Student: How does a minibinder grip a site where greasy side chains and exposed strand backbone sit among charged helices? My target is prefoldin subunit beta: MAENKLPEQQILMQFQAYQEQLQSILLQKENLRMQTLEMEKALEELEASKEKTAFKIVGPIMIKKTVDEIRTEMKERKESYELRVKTLNAAEERVSKKLKEMEDEIRKLVGK

My starting binder is: MSAAEAFARRMLAALDAGRISPFAIATIDRVGGRVSQTIFDPPTGESQRFPIPEAPADADVLSLRDVLEKLLAQERRRQ

Structure prediction before any mutation:
Amino acid sequence: MAENKLPEQQILMQFQAYQEQLQSILLQKENLRMQTLEMEKALEELEASKEKTAFKIVGPIMIKKTVDEIRTEMKERKESYELRVKTLNAAEERVSKKLKEMEDEIRKLVGK
Amino acid sequence: MSAAEAFARRMLAALDAGRISPFAIATIDRVGGRVSQTIFDPPTGESQRFPIPEAPADADVLSLRDVLEKLLAQERRRQ
């Protein structure tokens, strides 16, 4: 019985907001993926090194640390990034589903 | 411009901008008196390997700028 419970302008504004949210989620996932690849490459360089120490770069300074310390920190951070990606995947699915539902609503409004 | 020079200039610009990645590292490899350093630049996803003469150093702290400027000087001598 009730139809078009939201004004057309409110539905379109919500649709745009969800589109922006989806774009933000996708950008965050890509940035985490790139950073994960970068950490994997740094770990490869640590493993190729014959020295037991390396430098961690902290802004303008380089601090000597053991390879084991740096490796452990990077592996922990990589695991944290993987968890964040799983959370973003779930958010992406929810937002994509909502956008699909709103597309059907918008199509009905345009069809009159 | 060599790849080493371009990398060093890009890293110096990132340093001046305060945009050095928390994943940046430098490894040292000593083989037959030859030294190489690998500086990983996560914003571009690139790693660069350049043979740089070992500074006489048991130093535990170094300046990133000093290291990059030595790389530039080395590359300019090759050109």
């Amino acid at each position: 019985m009730a139809e078009n419970k939201l004004p057309e302008q409110q539905i379109l504004m919500q649709f745009q907001a969800y589109q922006e949210q989806l774009q933000s989620i996708l950008l965050q996932k890509e940035n985490l993926r790139m950073q994960t690849l970068e950490m994997e490459k740094a770990l490869e360089e640590l493993e190729a090194s014959k020295e037991k120490t390396a430098f961690k770069i902290v802004g303008p300074i380089m601090i000597k640390k053991t390879v084991d310390e740096i490796r452990t920190e990077m592996k922990e951070r990589k695991e944290s990034y993987e968890l964040r990606v799983k959370t973003l995947n779930a958010a992406e699915e929810r937002v994509s589903k909502k956008l699909k539902e709103m597309e059907d609503e918008i199509r009905k409004l345009v069809g009159k | 411009m060599s790849a080493a020079e371009a990398f060093a200039r890009r890293m110096l610009a990132a340093l001046d901008a305060g945009r050095i990645s928390p994943f940046a590292i430098a490894t040292i490899d000593r083989v037959g008196g030859r030294v190489s350093q690998t500086i990983f630049d996560p914003p571009t996803g690139e790693s660069q390997r350049f043979p740089i003469p070992e500074a006489p150093a048991d130093a535990d702290v170094l300046s990133l700028r000093d290291v990059l400027e030595k790389l530039l000087a080395q590359e300019r001598r090759r050109q």

Tutor: It has to cover the nonpolar patches while leaving polar groups paired or in water. All structures and binding effects here are computed, not measured.

Student: Binder loop residue Pro43 grazes target Glu38. True or false: P43A strengthens predicted binding.

Tutor: False; it is predicted to be far weaker, with no reliable pose. Proline may stiffen this loop in a useful shape.

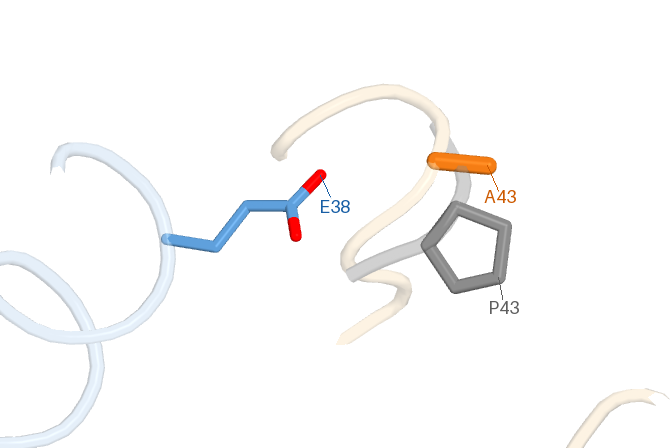
P43A laid onto the earlier pose near target Glu38, with the old side chain gray, the new one orange and target residues blue. Only one of the repeated predictions is pictured each time, with dashes for its possible hydrogen bonds; the discussion ignores those that don't recur across predictions.

Student: Ile28, on the binder's first strand, touches target Phe55 and hydrogen-bonds through its backbone to Ser49. Should I prioritize I28V?

Tutor: Yes, predicted binding rises. Valine keeps the Phe55 contact but loses the hydrogen bond, while binder Arg30 settles against target Glu51. A smaller branched side chain may fit more easily. This candidate becomes the incumbent.

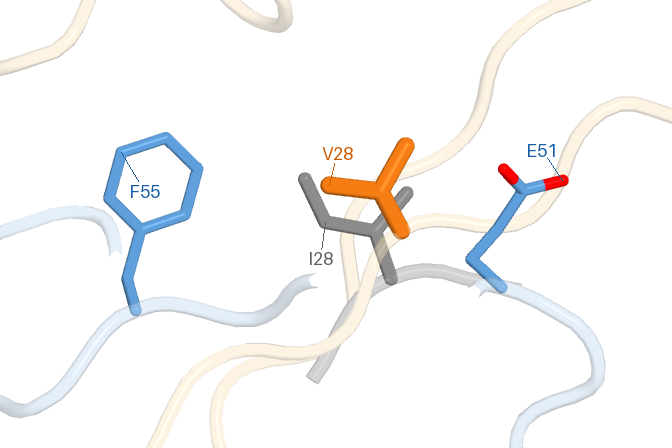
I28V with target Glu51 and Phe55.

Student: Binder Arg30 forms a salt bridge with target Glu51. Would you expect R30D to destabilise the complex?

Tutor: No, predicted stability stays about the same. Aspartate makes no lasting contact, so the bridge seems dispensable. The incumbent stays.

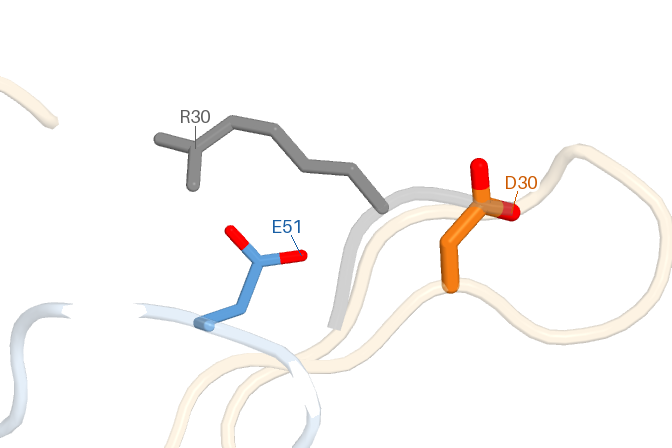
R30D with target Glu51.

Student: The backbone of Ala57, in the binder's second helix, hydrogen-bonds to target Lys64. True or false: A57V improves binding.

Tutor: False; predicted binding falls sharply. That bond survives and binder Ile25 reaches target Met74, but contacts with target Lys41, Ser49 and Glu51 disappear. Valine suits helices poorly and may shift the binder.

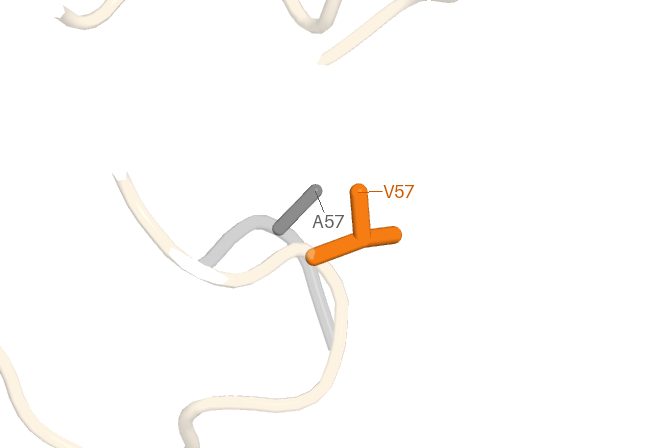
The binder's A57V site.

Student: Binder loop residue Phe23 nestles among target Gln35, Glu38, Met39, Met74, Arg77 and Tyr81. Is F23G worth prioritizing?

Tutor: No, predicted binding drops steeply, and no dependable pose emerges. Glycine presumably leaves bare the surface that the ring covered.

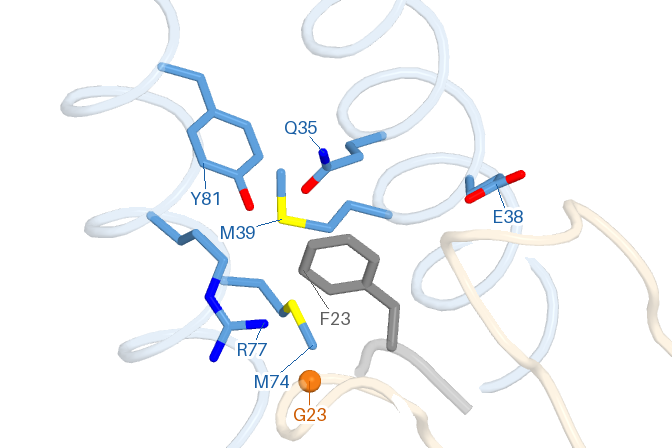
F23G with target Gln35, Glu38, Met39, Met74, Arg77 and Tyr81.

Student: Binder Ala24 rests on target Ile57, and their backbones hydrogen-bond. Would A24S destabilise the complex?

Tutor: No, the complex is likely stabilised. Serine keeps both interactions, while binder Arg30 loosens against target Glu51, so the contacts don't explain the gain. The incumbent now carries I28V and A24S.

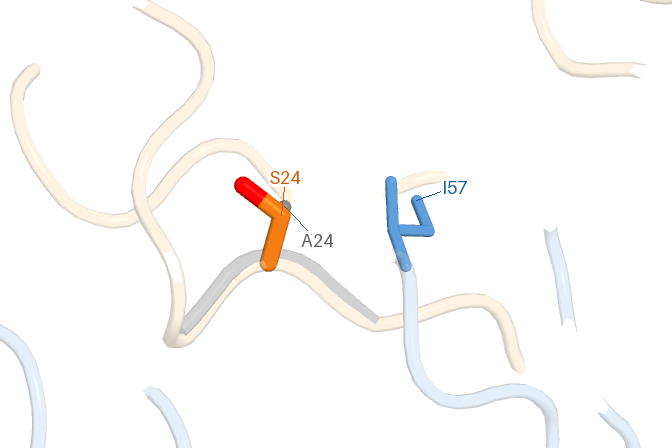
A24S with target Ile57.

Student: Binder loop residue Asp60 pairs its backbone with that of target Lys64. True or false: D60P strengthens binding.

Tutor: False; the prediction is far worse and gives no trustworthy pose. Proline lacks an amide hydrogen and restricts backbone angles, either of which could spoil the pairing.

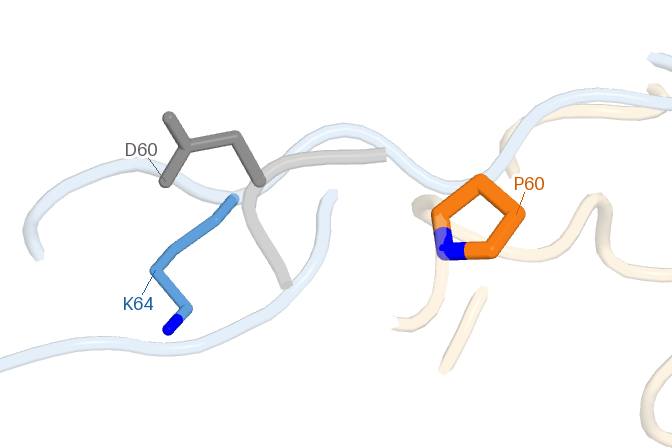
D60P laid onto the earlier pose, with target Lys64.

Student: Lys70, in the binder's third helix, has no persistent target contact. Should I prioritize K70L?

Tutor: No, predicted binding falls a long way, and the pose becomes uncertain. Interface contacts offer no explanation; perhaps the lysine supports the binder's own fold.

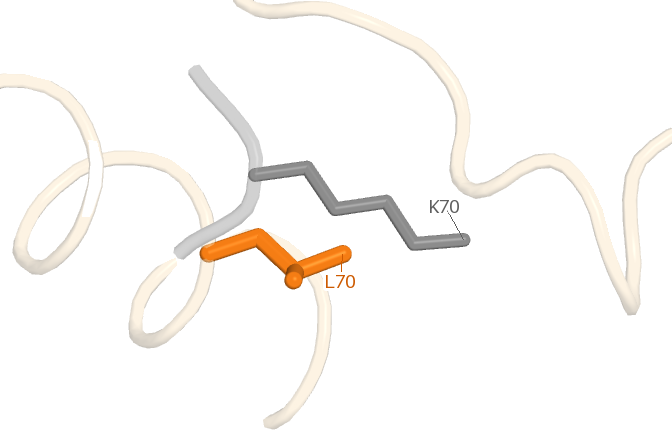
The binder's K70L site.

Student: Gln37, on the binder's second strand, brushes target Phe55 and Met62. Would you expect Q37M to destabilise the complex?

Tutor: No, stability is likely unchanged. Methionine packs on both, and binder Pro42 gains a backbone hydrogen bond to target Lys41, but binder Thr27 leaves target Ser49. These changes may cancel, and the incumbent stands.

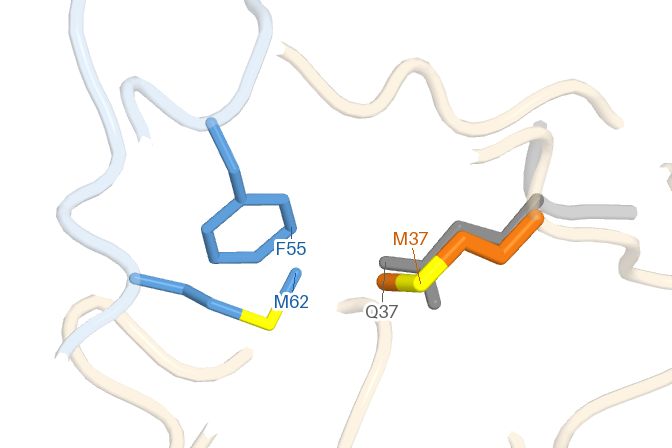
Q37M with target Phe55 and Met62.

Student: Binder Asp58 hydrogen-bonds through its backbone to target Lys64. True or false: D58E strengthens binding.

Tutor: False; predicted binding is essentially unchanged, so Asp58 stays. Glutamate keeps the charge and the backbone bond, which probably cares little about side-chain length.

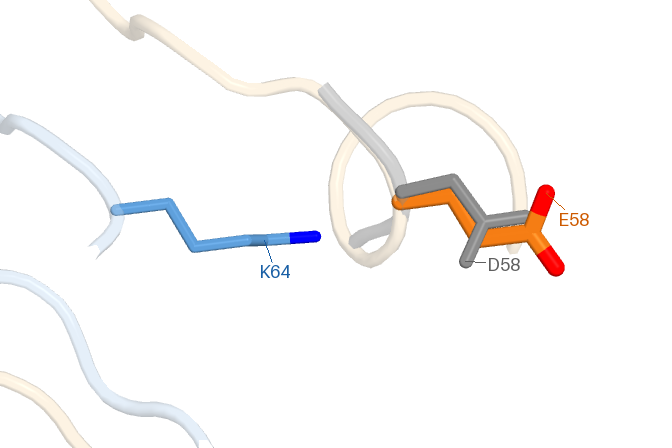
D58E with target Lys64.

Student: In the current incumbent, Pro43 packs against target Glu38. Should I prioritize P43A in this background?

Tutor: No, predicted binding again falls sharply. Alanine has no stable contact, and the interface rearranges, gaining contacts with target Glu38, Leu46 and Ile61 but losing others with Gln35, Glu45 and Ser49. That fits a proline that helps position the binder.

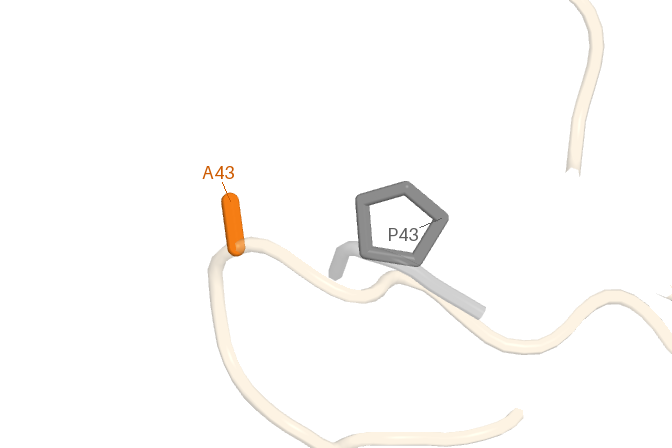
P43A, with the old binder laid onto the new pose.

Student: Binder Ala26 pairs backbone to backbone with target Phe55. Would A26L destabilise the complex?

Tutor: Yes, it is likely destabilised. Leucine keeps the pairing and packs on target Phe55 and Met62, and binder Asp29 reaches target Glu51. However, binder Thr27 loses target Ser49, and binder Asp58 its bond to target Lys64. The added bulk may nudge the partners out of position.

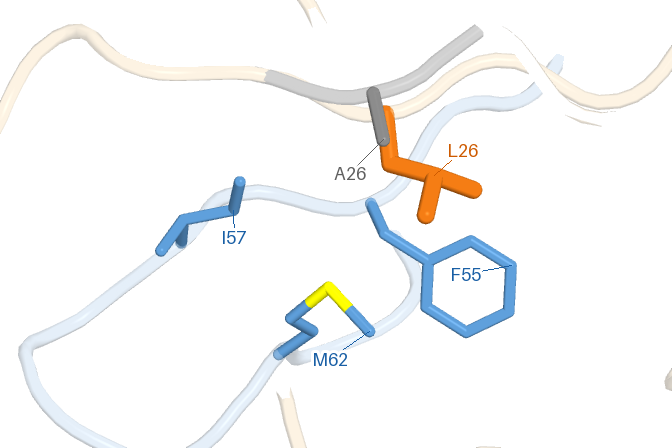
A26L with target Phe55, Ile57 and Met62.

Student: Binder strand residue Leu62 lies on target Phe55 and Met62, pairing with the latter's backbone. True or false: L62R strengthens binding.

Tutor: False; predicted binding hardly moves. Arginine preserves all these contacts, its hydrocarbon stem probably standing in for leucine. The incumbent keeps Leu62.

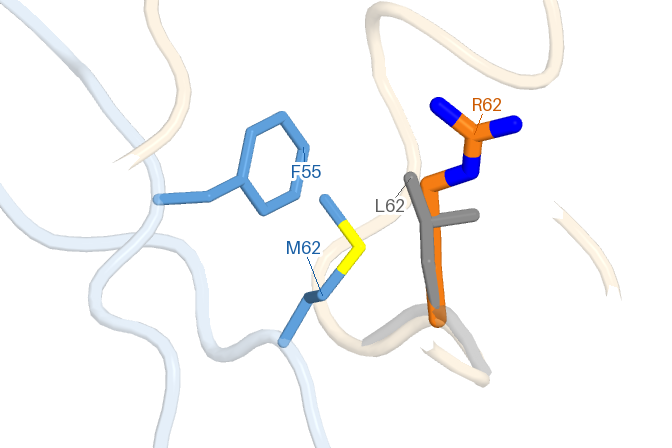
L62R with target Phe55 and Met62.

Student: Thr27, on the binder's first strand, sits against target Ser49. Should I prioritize T27V?

Tutor: No, predicted binding is much weaker. Valine only skims target Glu45, Leu46, Ser49 and Ala54, while binder Ile25 trades target Glu45 for Ala42. Threonine and valine have similar shapes, so the hydroxyl probably matters beside this partly polar surface.

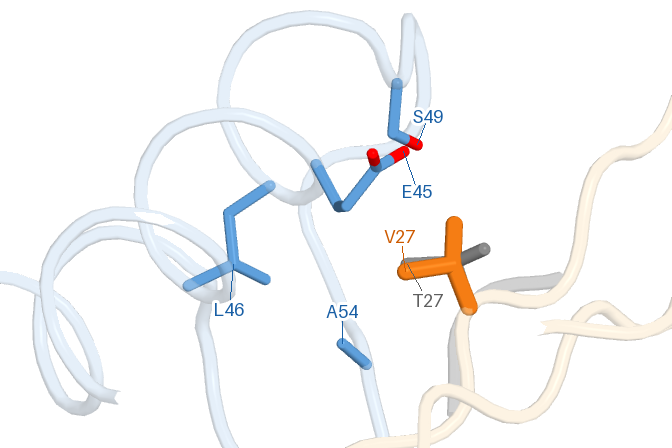
T27V with target Glu45, Leu46, Ser49 and Ala54.

Student: Binder Phe23 now contacts target Gln35, Met39, Arg77 and Tyr81. Would you expect F23V to destabilise the complex?

Tutor: Yes, severely, by prediction. Valine packs only on target Glu38 and Met39, and binder Asp58 loses its bond to target Lys64. It seems too short to span the two helices.

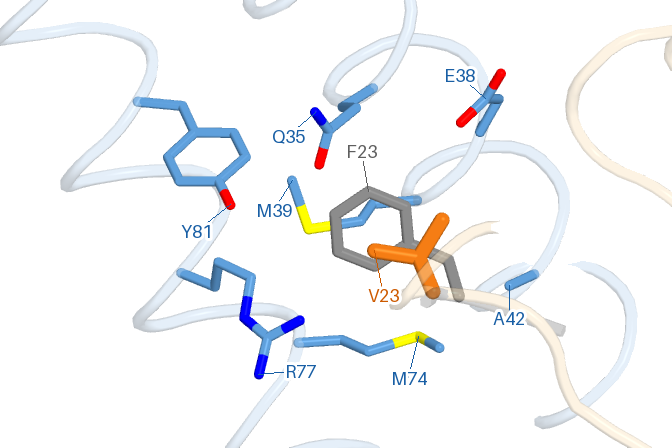
F23V with target Gln35, Glu38, Met39, Ala42, Met74, Arg77 and Tyr81.

Student: Take the same ring and the same neighbours. True or false: F23L strengthens binding.

Tutor: False; predicted binding is far weaker. Leucine reaches target Gln35, Glu38, Met39 and Arg77 but misses Tyr81, and binder Ser21 loses its hydrogen bond to target Glu38. Together with glycine and valine, this suggests that the site needs the ring's reach and flat face.

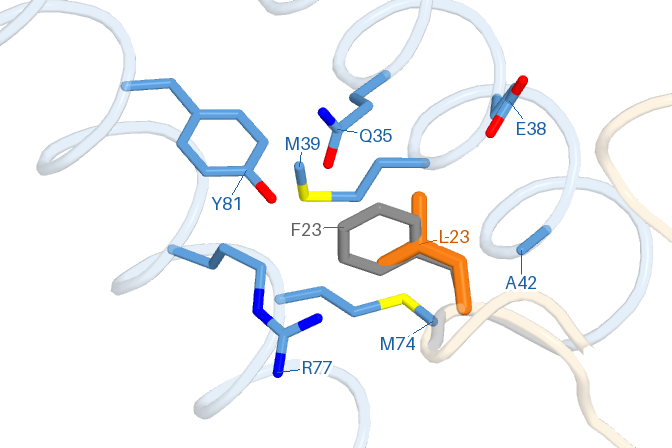
F23L with target Gln35, Glu38, Met39, Ala42, Met74, Arg77 and Tyr81.

Student: Binder Arg30 now only grazes target Glu51. Should I prioritize R30Q?

Tutor: No, predicted binding falls. Glutamine grazes Glu51 too, while binder Asp58 loses its bond to target Lys64. Since aspartate was tolerated in an earlier incumbent, losing the positive charge is an unconvincing explanation, and the cause remains unclear.

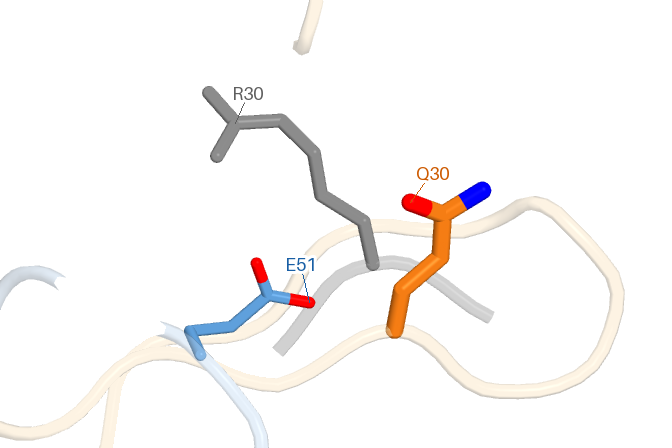
R30Q with target Glu51.

Student: Which candidate comes out best overall?

Tutor: The one carrying I28V and A24S, which has a confidently modelled interface and is predicted to bind far better than the start: MSAAEAFARRMLAALDAGRISPFSIATVDRVGGRVSQTIFDPPTGESQRFPIPEAPADADVLSLRDVLEKLLAQERRRQ

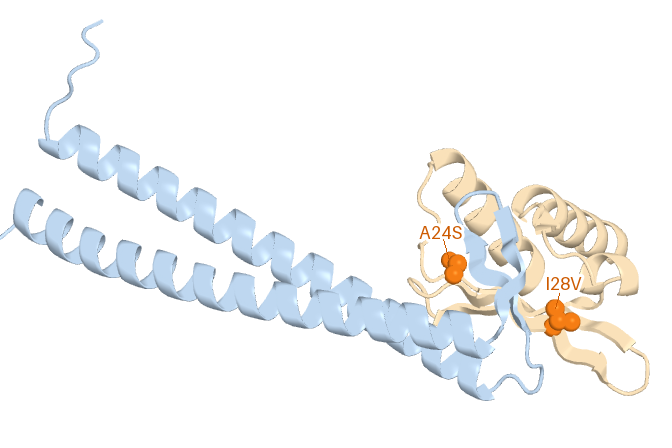
The final complex, with the target pale blue, the binder pale orange and the mutated side chains as orange spheres.

Student: So what does this target want from a binder?

Tutor: The predictions favor backbone pairing with the target's strands: binder Ser24 with target Ile57, Ala26 with Phe55, Asp60 with Lys64, Leu62 with Met62, and Leu64 with Pro60. Around that framework, binder Leu15, Leu64 and Val67 cover the target's nonpolar patch of Ile57, Pro60 and Met62, while binder Ile25 and Phe40 lie along the target helix bearing Glu45.

Among the binder side chains varied, they favor an aromatic ring at 23 reaching target Tyr81, serine at 24, small alanine at 26 and 57, threonine's hydroxyl at 27, compact valine at 28 and proline at 43. Positions 37, 58 and 62 accept the alternatives tried, and the salt bridge from 30 looks optional, although glutamine there fares worse.

They argue against shrinking binder Phe23, adding bulk at 26 or 57, and placing proline at 60 or leucine at 70. Extra hydrophobic contact alone does not guarantee better predicted binding, so favor side chains that fit without disturbing their neighbours.